The binder, an antibody Fv, covers a patch of the toxin MazF from Lactobacillaceae where exposed loops lie beside short stretches of strand. Charged side chains, especially lysines, dot this surface.

Target sequence: MQQDIFSKGSIIKFSFDPTVGHEQAGYRPAVVVSNEDFQRYTTLVRVMPISNRENLFPLHIPLDGRTKTTGSIFTEQMKTIDPIGRHAKYVENCPMDKVDLANEMLAESIE

Starting design: VH: EVQLVESGGGLVQPGGSLKLSCAASGFSFSSSDINWVRQAPGKGLEWVARIYDKVFDYDTYYADSVKDRFTISRDDSKNTAYLQMNNLKTEDTAVYYCARISTTPRDDGDYWGQGTLVTVSS VL: QTVVTQEPSLTVSPGGTVTLTCGSSTGAVTTSNRPNWVQQKPGQAPRGLIGSTNNRVSGTPARFSGSLLGGKAALTLSGVQPEDEAEYYCLLTVNGLSVFGGGTKLTVL

The two are predicted to dock like this:
């Protein structure tokens, strides 16, 4: 298995807890959208949670048969985390077209 | 030779429990996701439960009809999956199949057992 | 709550071509639903044919192909053989859960 668990496009699992309100909670997958230079400088990664919860929100990007992970990337809920402190576990790679679209949506939200 | 062999079926009264086993051989069980699928007499297939492999933390999913009554589990050291069925109802009467169902292009095949009959009747 | 709909029965002549479809009550079927096709002959265990929309699993004859067509999953049999007479089930993934359709009984006459 390739062991670069914090690379852009990695799907990792960790506990989002503690959380409050409408934040995504519990042990669940997320995709790393930050690059490796960000991680080297800060020791953190930026992630977007993946959830099977269905809704019609246009900022959710569905995964497809190229991954065993199911659900959609919730681009509106990006979070910066300490992956070592959260004991993040690498699962698989997300196709880069999905990651690039997620980052495009994120960029649109802050321009 | 690939085999999936279900066992543990039988006759049980409503409200009772049974535990099914699925013994696997001839393929990499530890890297496979395992499903239980049932078929009531004269009816179509109904998906029941799935358990992922260790990489996916053995995550489990259940059909709404069995959620909170059935528990899927696995023991990779024995190449065996299990379905614990509690609070059985007459509508749970079916042949229960254990299956490896292809979910990605990397899967090397689909495998189905021959099934074990569960009859829930007074 | 999700209903997966298939034609209840279809008839095709030997050597003919037939397409079975699989629709979802939640909307158009896409690769995100990971359509899977399963064959079952009377008195036998099911047999997988197609995984992940169009991936022919090991042992599936080349006359079987999977696709997306008009917002549905589709199984096309080209050059149908008498032994293809069977019931065909579609399996879709919706919100992480799997749901079988009601099955299509294919008659080869």
């Amino acid at each position: 298995m390739q062991q670069d668990i914090f690379s852009k496009g990695s799907i990792i699992k960790f506990s989002f807890d503690p959380t409050v309100g409408h934040e995504q909670a519990g042990y669940r997958p997320a995709v790393v959208v930050s690059n490796e230079d960000f991680q080297r400088y800060t020791t953190l990664v930026r992630v977007m949670p993946i959830s099977n919860r269905e809704n019609l929100f246009p900022l959710h990007i569905p995964l497809d048969g190229r991954t065993k992970t199911t659900g959609s990337i919730f681009t509106e809920q990006m979070k910066t985390i300490d992956p070592i402190g959260r004991h993040a576990k690498y699962v698989e790679n997300c196709p880069m077209d999905k990651v690039d679209l997620a980052n495009e949506m994120l960029a649109e939200s802050i321009e | 030779e690939v085999q999936l062999v279900e066992s543990g079926g039988g006759l049980v009264q409503p409200g009772g429990s049974l535990k099914l086993s699925c013994a696997a051989s001839g393929f990499s069980f530890s890297s496979s996701d395992i499903n239980w699928v049932r078929q009531a007499p004269g009816k179509g297939l109904e998906w029941v439960a799935r358990i992922y492999d260790k990489v996916f933390d053995y995550d489990t999913y259940y059909a709404d009809s069995v959620k909170d009554r059935f528990t899927i589990s696995r023991d990779d050291s024995k190449n065996t999956a299990y379905l614990q069925m509690n609070n059985l109802k007459t509508e749970d009467t079916a042949v229960y199949y254990c299956a490896r169902i292809s979910t990605t292009p990397r899967d090397d095949g689909d495998y189905w057992g021959q099934g074990t009959l569960v009859t829930v009747s007074s | 709550q999700t209903v997966v709909t298939q034609e209840p029965s279809l008839t095709v002549s030997p050597g003919g071509t037939v397409t079975l479809t699989c629709g979802s009550s939640t909307g158009a079927v896409t690769t995100s639903n990971r359509p899977n096709w399963v064959q079952q002959k009377p008195g036998q265990a099911p047999r997988g044919l197609i995984g992940s929309t169009n991936n022919r699993v090991s042992g599936t004859p080349a006359r079987f192909s999977g696709s997306l067509l008009g917002g549905k999953a589709a199984l096309t049999l080209s050059g149908v053989q008498p032994e293809d007479e069977a019931e065909y089930y579609c399996l879709l993934t919706v919100n992480g859960l799997s749901v079988f359709g009601g099955g299509t009984k294919l008659t080869v006459l």

Binder residues carry H: for the heavy chain or L: for the light, and residues without a prefix belong to the target. Numbering is sequential along each chain. All structures and changes in binding here come from computation, not from measurement. Each variant is made from the current lead, which at first is the starting design.

## H:Asp57Trp

Is H:Asp57Trp a help, a hindrance, or neither for binding the target?

It is predicted to be a major hindrance. In CDR-H2, H:Asp57 forms salt bridges with Lys13 and Lys89, and rests against Tyr27 while hydrogen bonding to it. The variant cannot be placed reliably, but trading a small acid for a bulky neutral ring presumably leaves those lysines short of a partner.

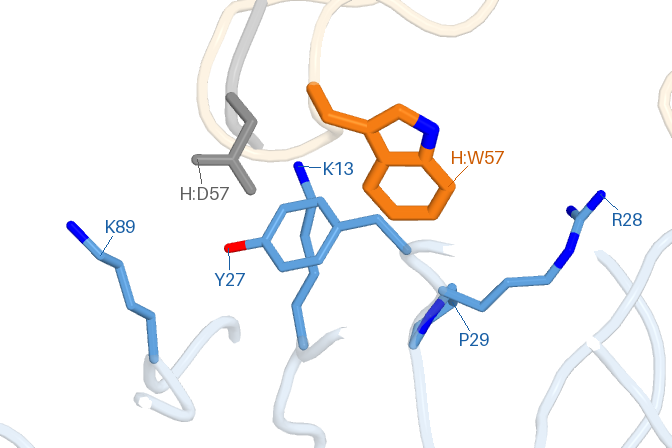
H:Asp57Trp near Lys13, Tyr27 and Lys89, with the old side chain gray, the new one orange and target residues blue. Only one of the repeated predictions is pictured each time, with dashes for its possible hydrogen bonds; the text follows the consensus of the predictions, so the two can differ.

## L:Arg34Asn

Does the L:Arg34Asn variant represent an improvement in binding?

No, it is a large predicted regression. From CDR-L1, L:Arg34 lies against Gly65 and hydrogen bonds to the backbone of Asp64, Thr67 and Thr69, as well as the Thr67 side chain. The variant's pose is uncertain, but asparagine is probably too short to span this loop.

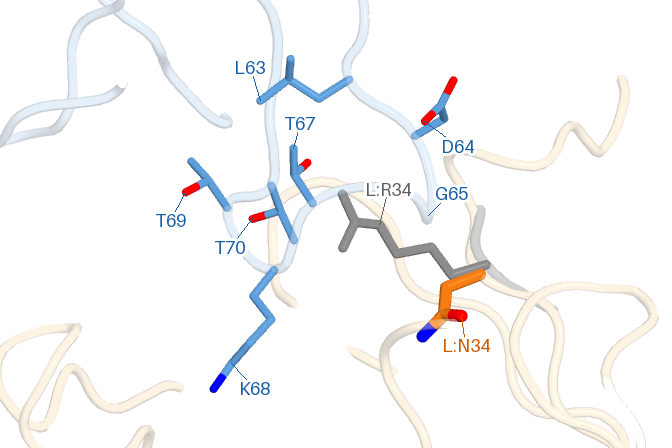
L:Arg34Asn overlaid on the current lead's pose, beside the loop from Leu63 to Thr70.

## L:Thr31Tyr

Can L:Thr31Tyr be regarded as beneficial for engaging the target?

No, it is modelled as strongly detrimental. L:Thr31, in CDR-L1, only grazes Asp64 and Gly65, so lost contacts hardly explain the drop. There may be no room for a ring, though no dependable structure confirms this.

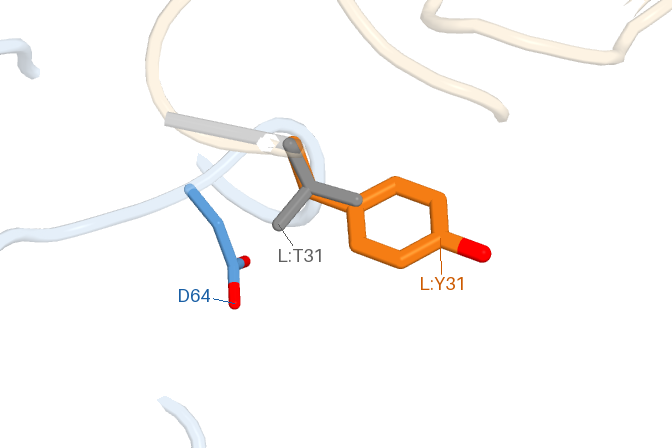
L:Thr31Tyr near Asp64, superimposed on the current lead's pose.

## H:Arg106Tyr

Is the H:Arg106Tyr variant worse at binding than the current lead?

Yes, it is predicted to be far worse. H:Arg106 of CDR-H3 makes only faint contact with Arg66 and Glu92, and where tyrosine would sit is unclear. Losing the positive charge near Glu92 may matter more than that light touch suggests.

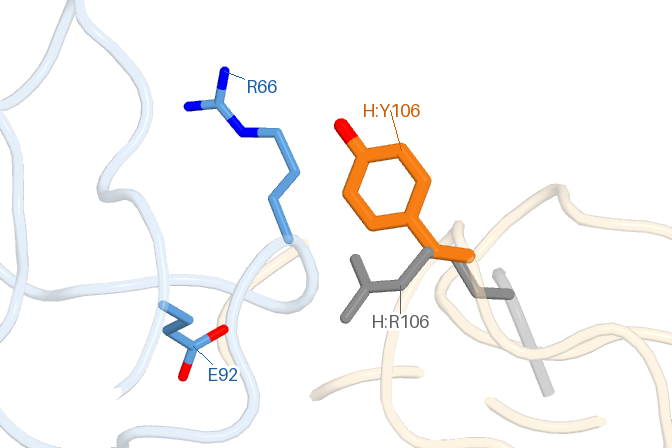
H:Arg106Tyr with Arg66 and Glu92.

## L:Arg34Gly

Would dropping L:Arg34Gly from the panel mean missing a better binder?

No, computed binding declines steeply. Glycine removes the whole side chain that bonds to Asp64, Thr67 and Thr69, and may also loosen CDR-L1. No trustworthy arrangement of the complex emerges.

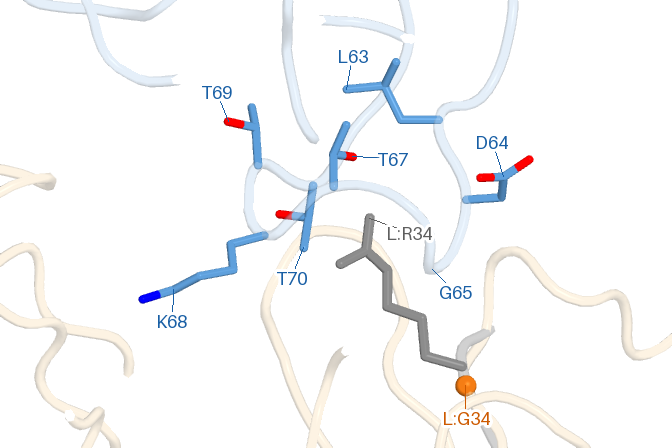
L:Arg34Gly laid onto the current lead's pose, with Asp64, Gly65, Thr67 and Thr69.

## H:Asp33Ser

What is the verdict on H:Asp33Ser: help, hindrance, or neither?

The prediction is a severe hindrance. H:Asp33, in CDR-H1, forms a salt bridge with Lys68. The variant's contacts are unresolved, but serine is polar without being charged, which suggests that the charge is what counts here.

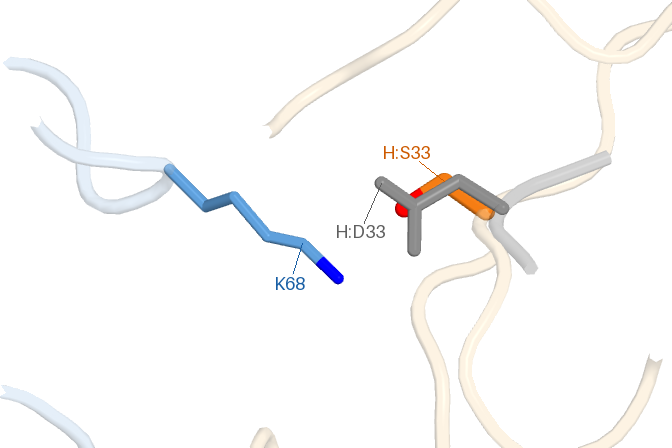
H:Asp33Ser beside Lys68, shown in the current lead's pose.

## L:Thr93Glu

Does L:Thr93Glu improve binding to the target?

No, it is a predicted regression. L:Thr93 of CDR-L3 just brushes Thr70. A longer, charged glutamate might shed water without finding a partner, but that is a guess, since the variant has no well-defined pose.

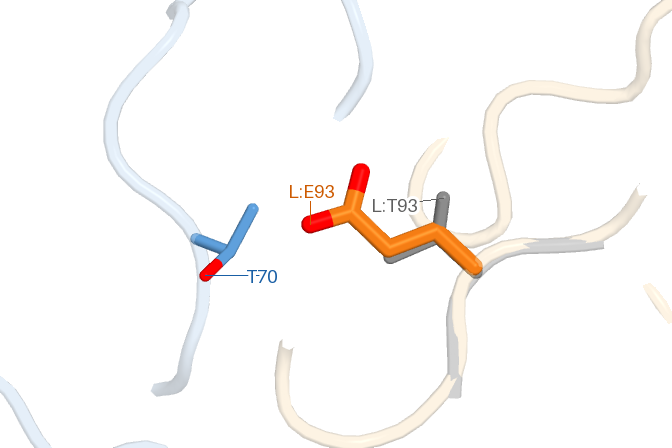
L:Thr93Glu near Thr70, overlaid on the current lead's pose.

## L:Arg34Thr

Can L:Arg34Thr be counted as beneficial for binding?

No, it is expected to be highly detrimental, and the complex cannot be modelled with confidence. Threonine can donate a hydrogen bond but lacks arginine's reach across the loop from Asp64 to Thr69. Since asparagine and glycine also fare badly, the site seems to need arginine's length and its positive, donor-rich tip.

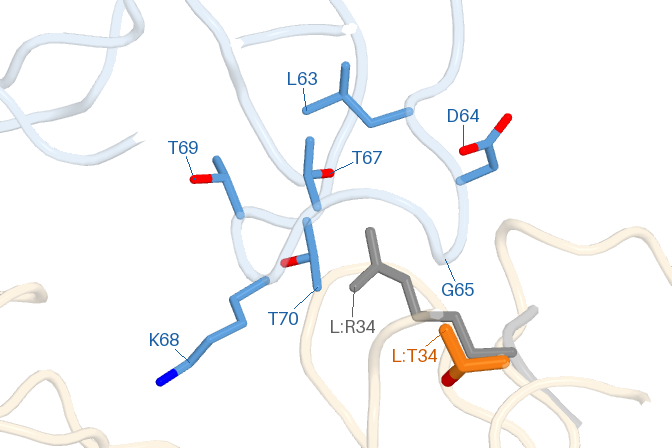
L:Arg34Thr superimposed on the current lead's pose, alongside Leu63 through Thr70.

## L:Asn95Leu

Does the L:Asn95Leu variant bind less well than the current lead?

Yes, its predicted binding is much weaker. In CDR-L3, L:Asn95 sits against Glu54. Leucine is similar in size but nonpolar, so it is plausibly a poor neighbour for a carboxylate, although its own placement is in doubt.

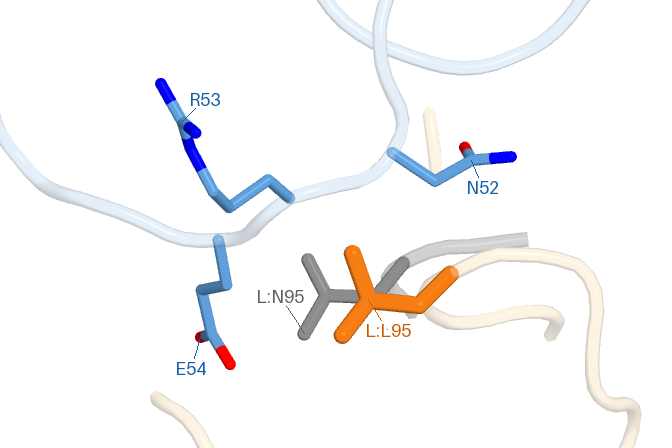
L:Asn95Leu with Asn52, Arg53 and Glu54.

## H:Tyr52Glu

Would leaving H:Tyr52Glu off the panel mean missing a better binder?

Yes, it is predicted to bind better, and it becomes the current lead. Old and new side chains both lie against Lys68 from CDR-H2. Glutamate shows no salt bridge, but extra negative charge beside a lysine probably helps.

Elsewhere, L:Thr31 gains a hydrogen bond to the Gly65 backbone. The improvement comes despite the loss of H:Phe56's contact with Glu92, H:Asp57's hydrogen bond to Tyr27 and H:Asp59's salt bridge with Lys13.

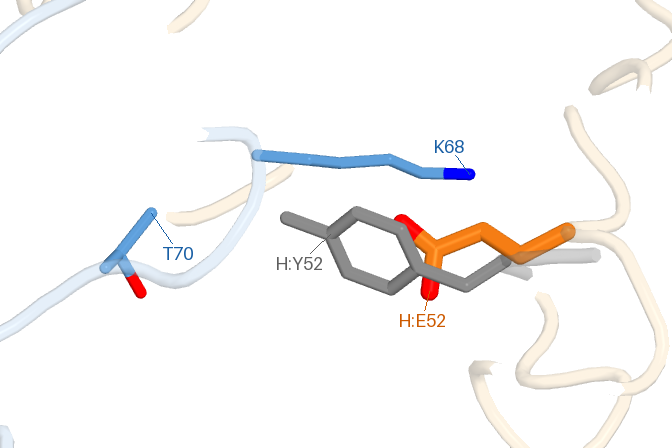
H:Tyr52Glu with Lys68 and Thr70.

## L:Thr31Asp

Does L:Thr31Asp help binding, hinder it, or do neither?

It hinders predicted binding. L:Thr31 now hydrogen bonds to the Gly65 backbone, whereas aspartate merely skims Asp64 and Gly65. The lost bond and repulsion from Asp64 are likely causes. Taken with the tyrosine variant, this points to a small, neutral residue here.

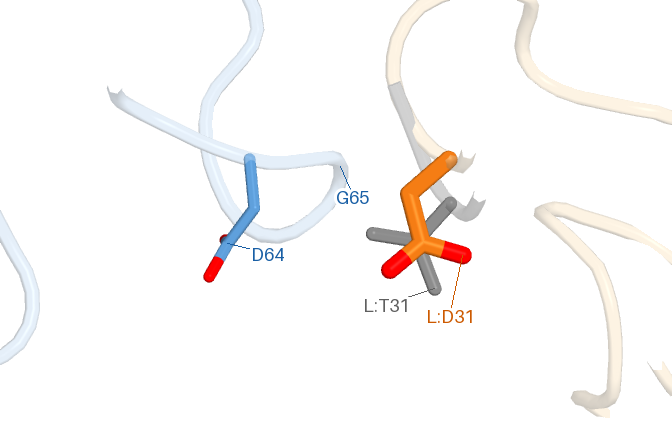
L:Thr31Asp beside Asp64 and Gly65.

## H:Pro105Ile

Does the H:Pro105Ile variant represent an improvement in binding?

Yes, it is a computed improvement, and the mutation joins H:Tyr52Glu in the current lead. Proline in CDR-H3 scarcely reaches Gly65 and Arg66. Isoleucine nestles against both and makes a backbone-to-backbone hydrogen bond with Gly65, plausibly because it has the amide hydrogen that proline lacks.

H:Phe56 also gains a backbone hydrogen bond to Lys13, H:Asp57 settles against Tyr27, and H:Asp59 recovers its salt bridge. H:Glu52 loses contact with Lys68, and L:Thr31 its bond to Gly65.

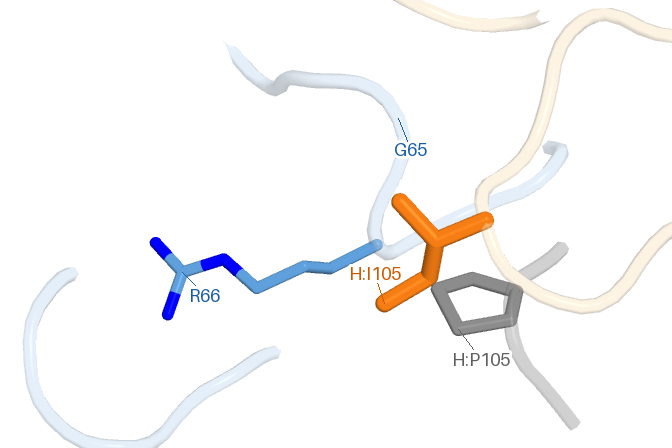
H:Pro105Ile with Gly65 and Arg66.

## H:Ser31Tyr

Can H:Ser31Tyr be regarded as beneficial for engaging MazF?

No, it is predicted to be very detrimental. Neither residue at this CDR-H1 position keeps a lasting contact with the target, so the effect appears indirect. H:Phe56 and H:Asp59 lose their bonds to Lys13 and H:Asp57 leaves Tyr27, while H:Glu52, H:Thr104 and L:Thr31 gain contacts with Lys68, Thr67 and Gly65, respectively. These shifts do not clearly explain so large a drop.

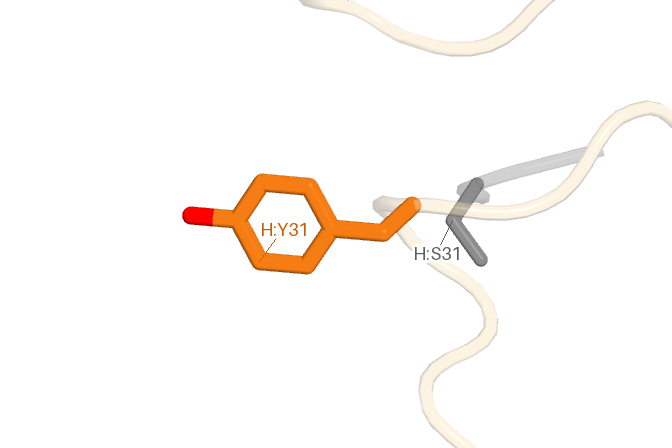
H:Ser31Tyr, with no target residue close enough to be drawn.

## L:Ser52Asp

Is the L:Ser52Asp variant a poorer binder than the current lead?

Yes, it is modelled as far poorer. Serine in CDR-L2 hardly meets Gly65, while aspartate presses against it and hydrogen bonds to its backbone. L:Thr31 and L:Ser32 gain contacts too. In CDR-H2, however, H:Lys54 and H:Phe56 lose their backbone hydrogen bonds to Lys89 and Lys13, and H:Asp57 comes away from Tyr27. The local gain may tilt the binder off the strands, and it also puts an acid near Asp64.

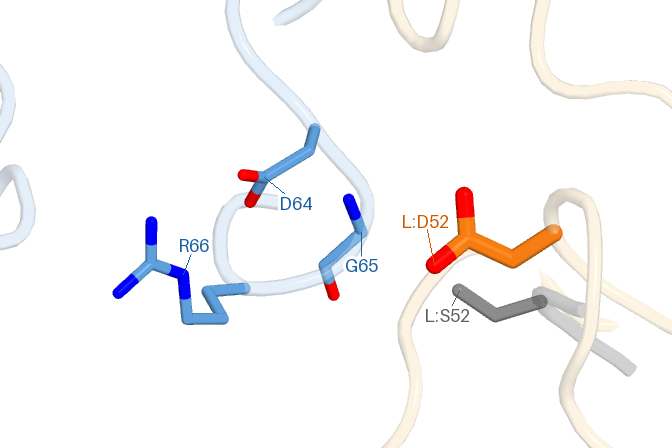
L:Ser52Asp with Asp64, Gly65 and Arg66.

## H:Phe56Tyr

If H:Phe56Tyr is dropped from the panel, is a better binder missed?

Yes, it is expected to bind better, so the current lead takes it on. In CDR-H2, phenylalanine lies against Lys68, Thr69 and Val91, with a backbone hydrogen bond to Lys13. Tyrosine gives up Thr69 and Lys13, but keeps Lys68 and Val91 and adds packing and a hydrogen bond with Glu92. Its hydroxyl seems to supply a partner for that acid while preserving the ring's fit.

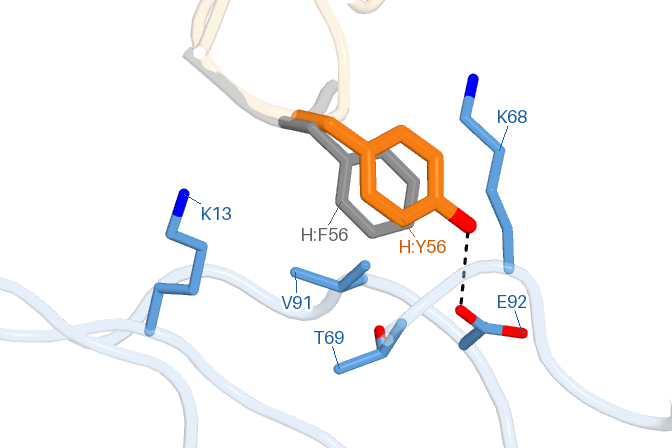
H:Phe56Tyr among Lys13, Lys68, Thr69, Val91 and Glu92.

## L:Ser52Asn

Is L:Ser52Asn a help, a hindrance, or neither?

Neither, really: predicted binding is about the same, and the current lead stands. Asparagine sits more closely against Gly65 than serine does, but H:Ile105 stops packing there. Hydrogen bonds from H:Arg106 to the Arg66 backbone and from L:Arg34 to the Thr67 side chain also disappear. The changes may cancel, and the contrast with aspartate suggests that charge matters more than size here.

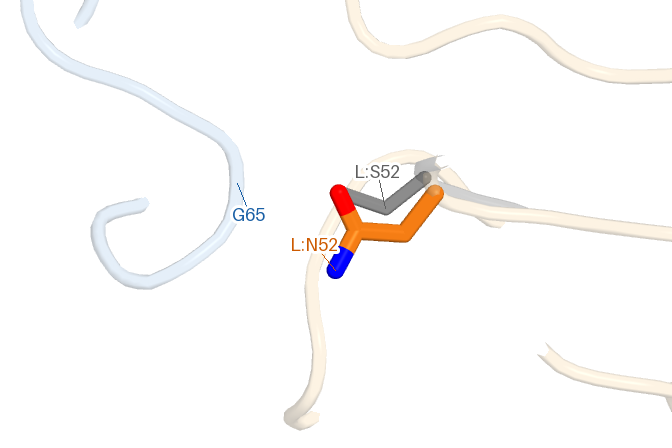
L:Ser52Asn beside Gly65.

## The resulting design

Which design comes out best overall?

It carries H:Tyr52Glu, H:Pro105Ile and H:Phe56Tyr, and is predicted to bind far better than the starting design. Confidence in its modelled interface is moderate.

Final design: VH: EVQLVESGGGLVQPGGSLKLSCAASGFSFSSSDINWVRQAPGKGLEWVARIEDKVYDYDTYYADSVKDRFTISRDDSKNTAYLQMNNLKTEDTAVYYCARISTTIRDDGDYWGQGTLVTVSS VL: QTVVTQEPSLTVSPGGTVTLTCGSSTGAVTTSNRPNWVQQKPGQAPRGLIGSTNNRVSGTPARFSGSLLGGKAALTLSGVQPEDEAEYYCLLTVNGLSVFGGGTKLTVL

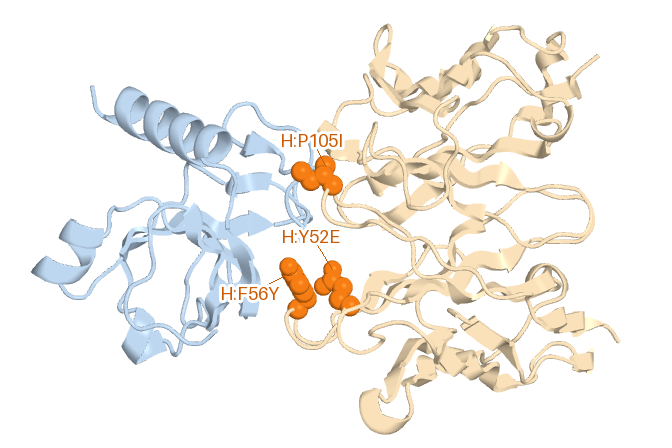
The whole final complex, with the target pale blue, the binder pale orange and side chains that differ from the start as orange spheres.

What does this target want from a binder?

The predictions favor acids facing its lysines: H:Asp33 and H:Asp53 at Lys68, H:Asp57 at Lys13 and Lys89, and H:Asp59 at Lys13. H:Glu52 is also preferred to tyrosine, although it has no steady contact in the final model. Along the strand, the backbones of H:Lys54 and H:Val55 bond to Lys89, and H:Tyr56 offers a ring for Val91 and a hydroxyl for Glu92.

On the loop from Leu63 to Thr69, they favor hydrogen bonds to the target's backbone. These come from the long L:Arg34, the small L:Ser32, H:Ile105 in place of proline, and H:Arg106, which in the final model also forms a salt bridge with Glu92.

They disfavor neutral replacements for H:Asp33 or H:Asp57, the loss of either arginine, tyrosine in place of L:Thr31 or H:Ser31, and leucine in place of L:Asn95. Negative charge appears to pay only near the lysines, since acids replacing L:Thr31, L:Ser52 or L:Thr93 all weaken predicted binding.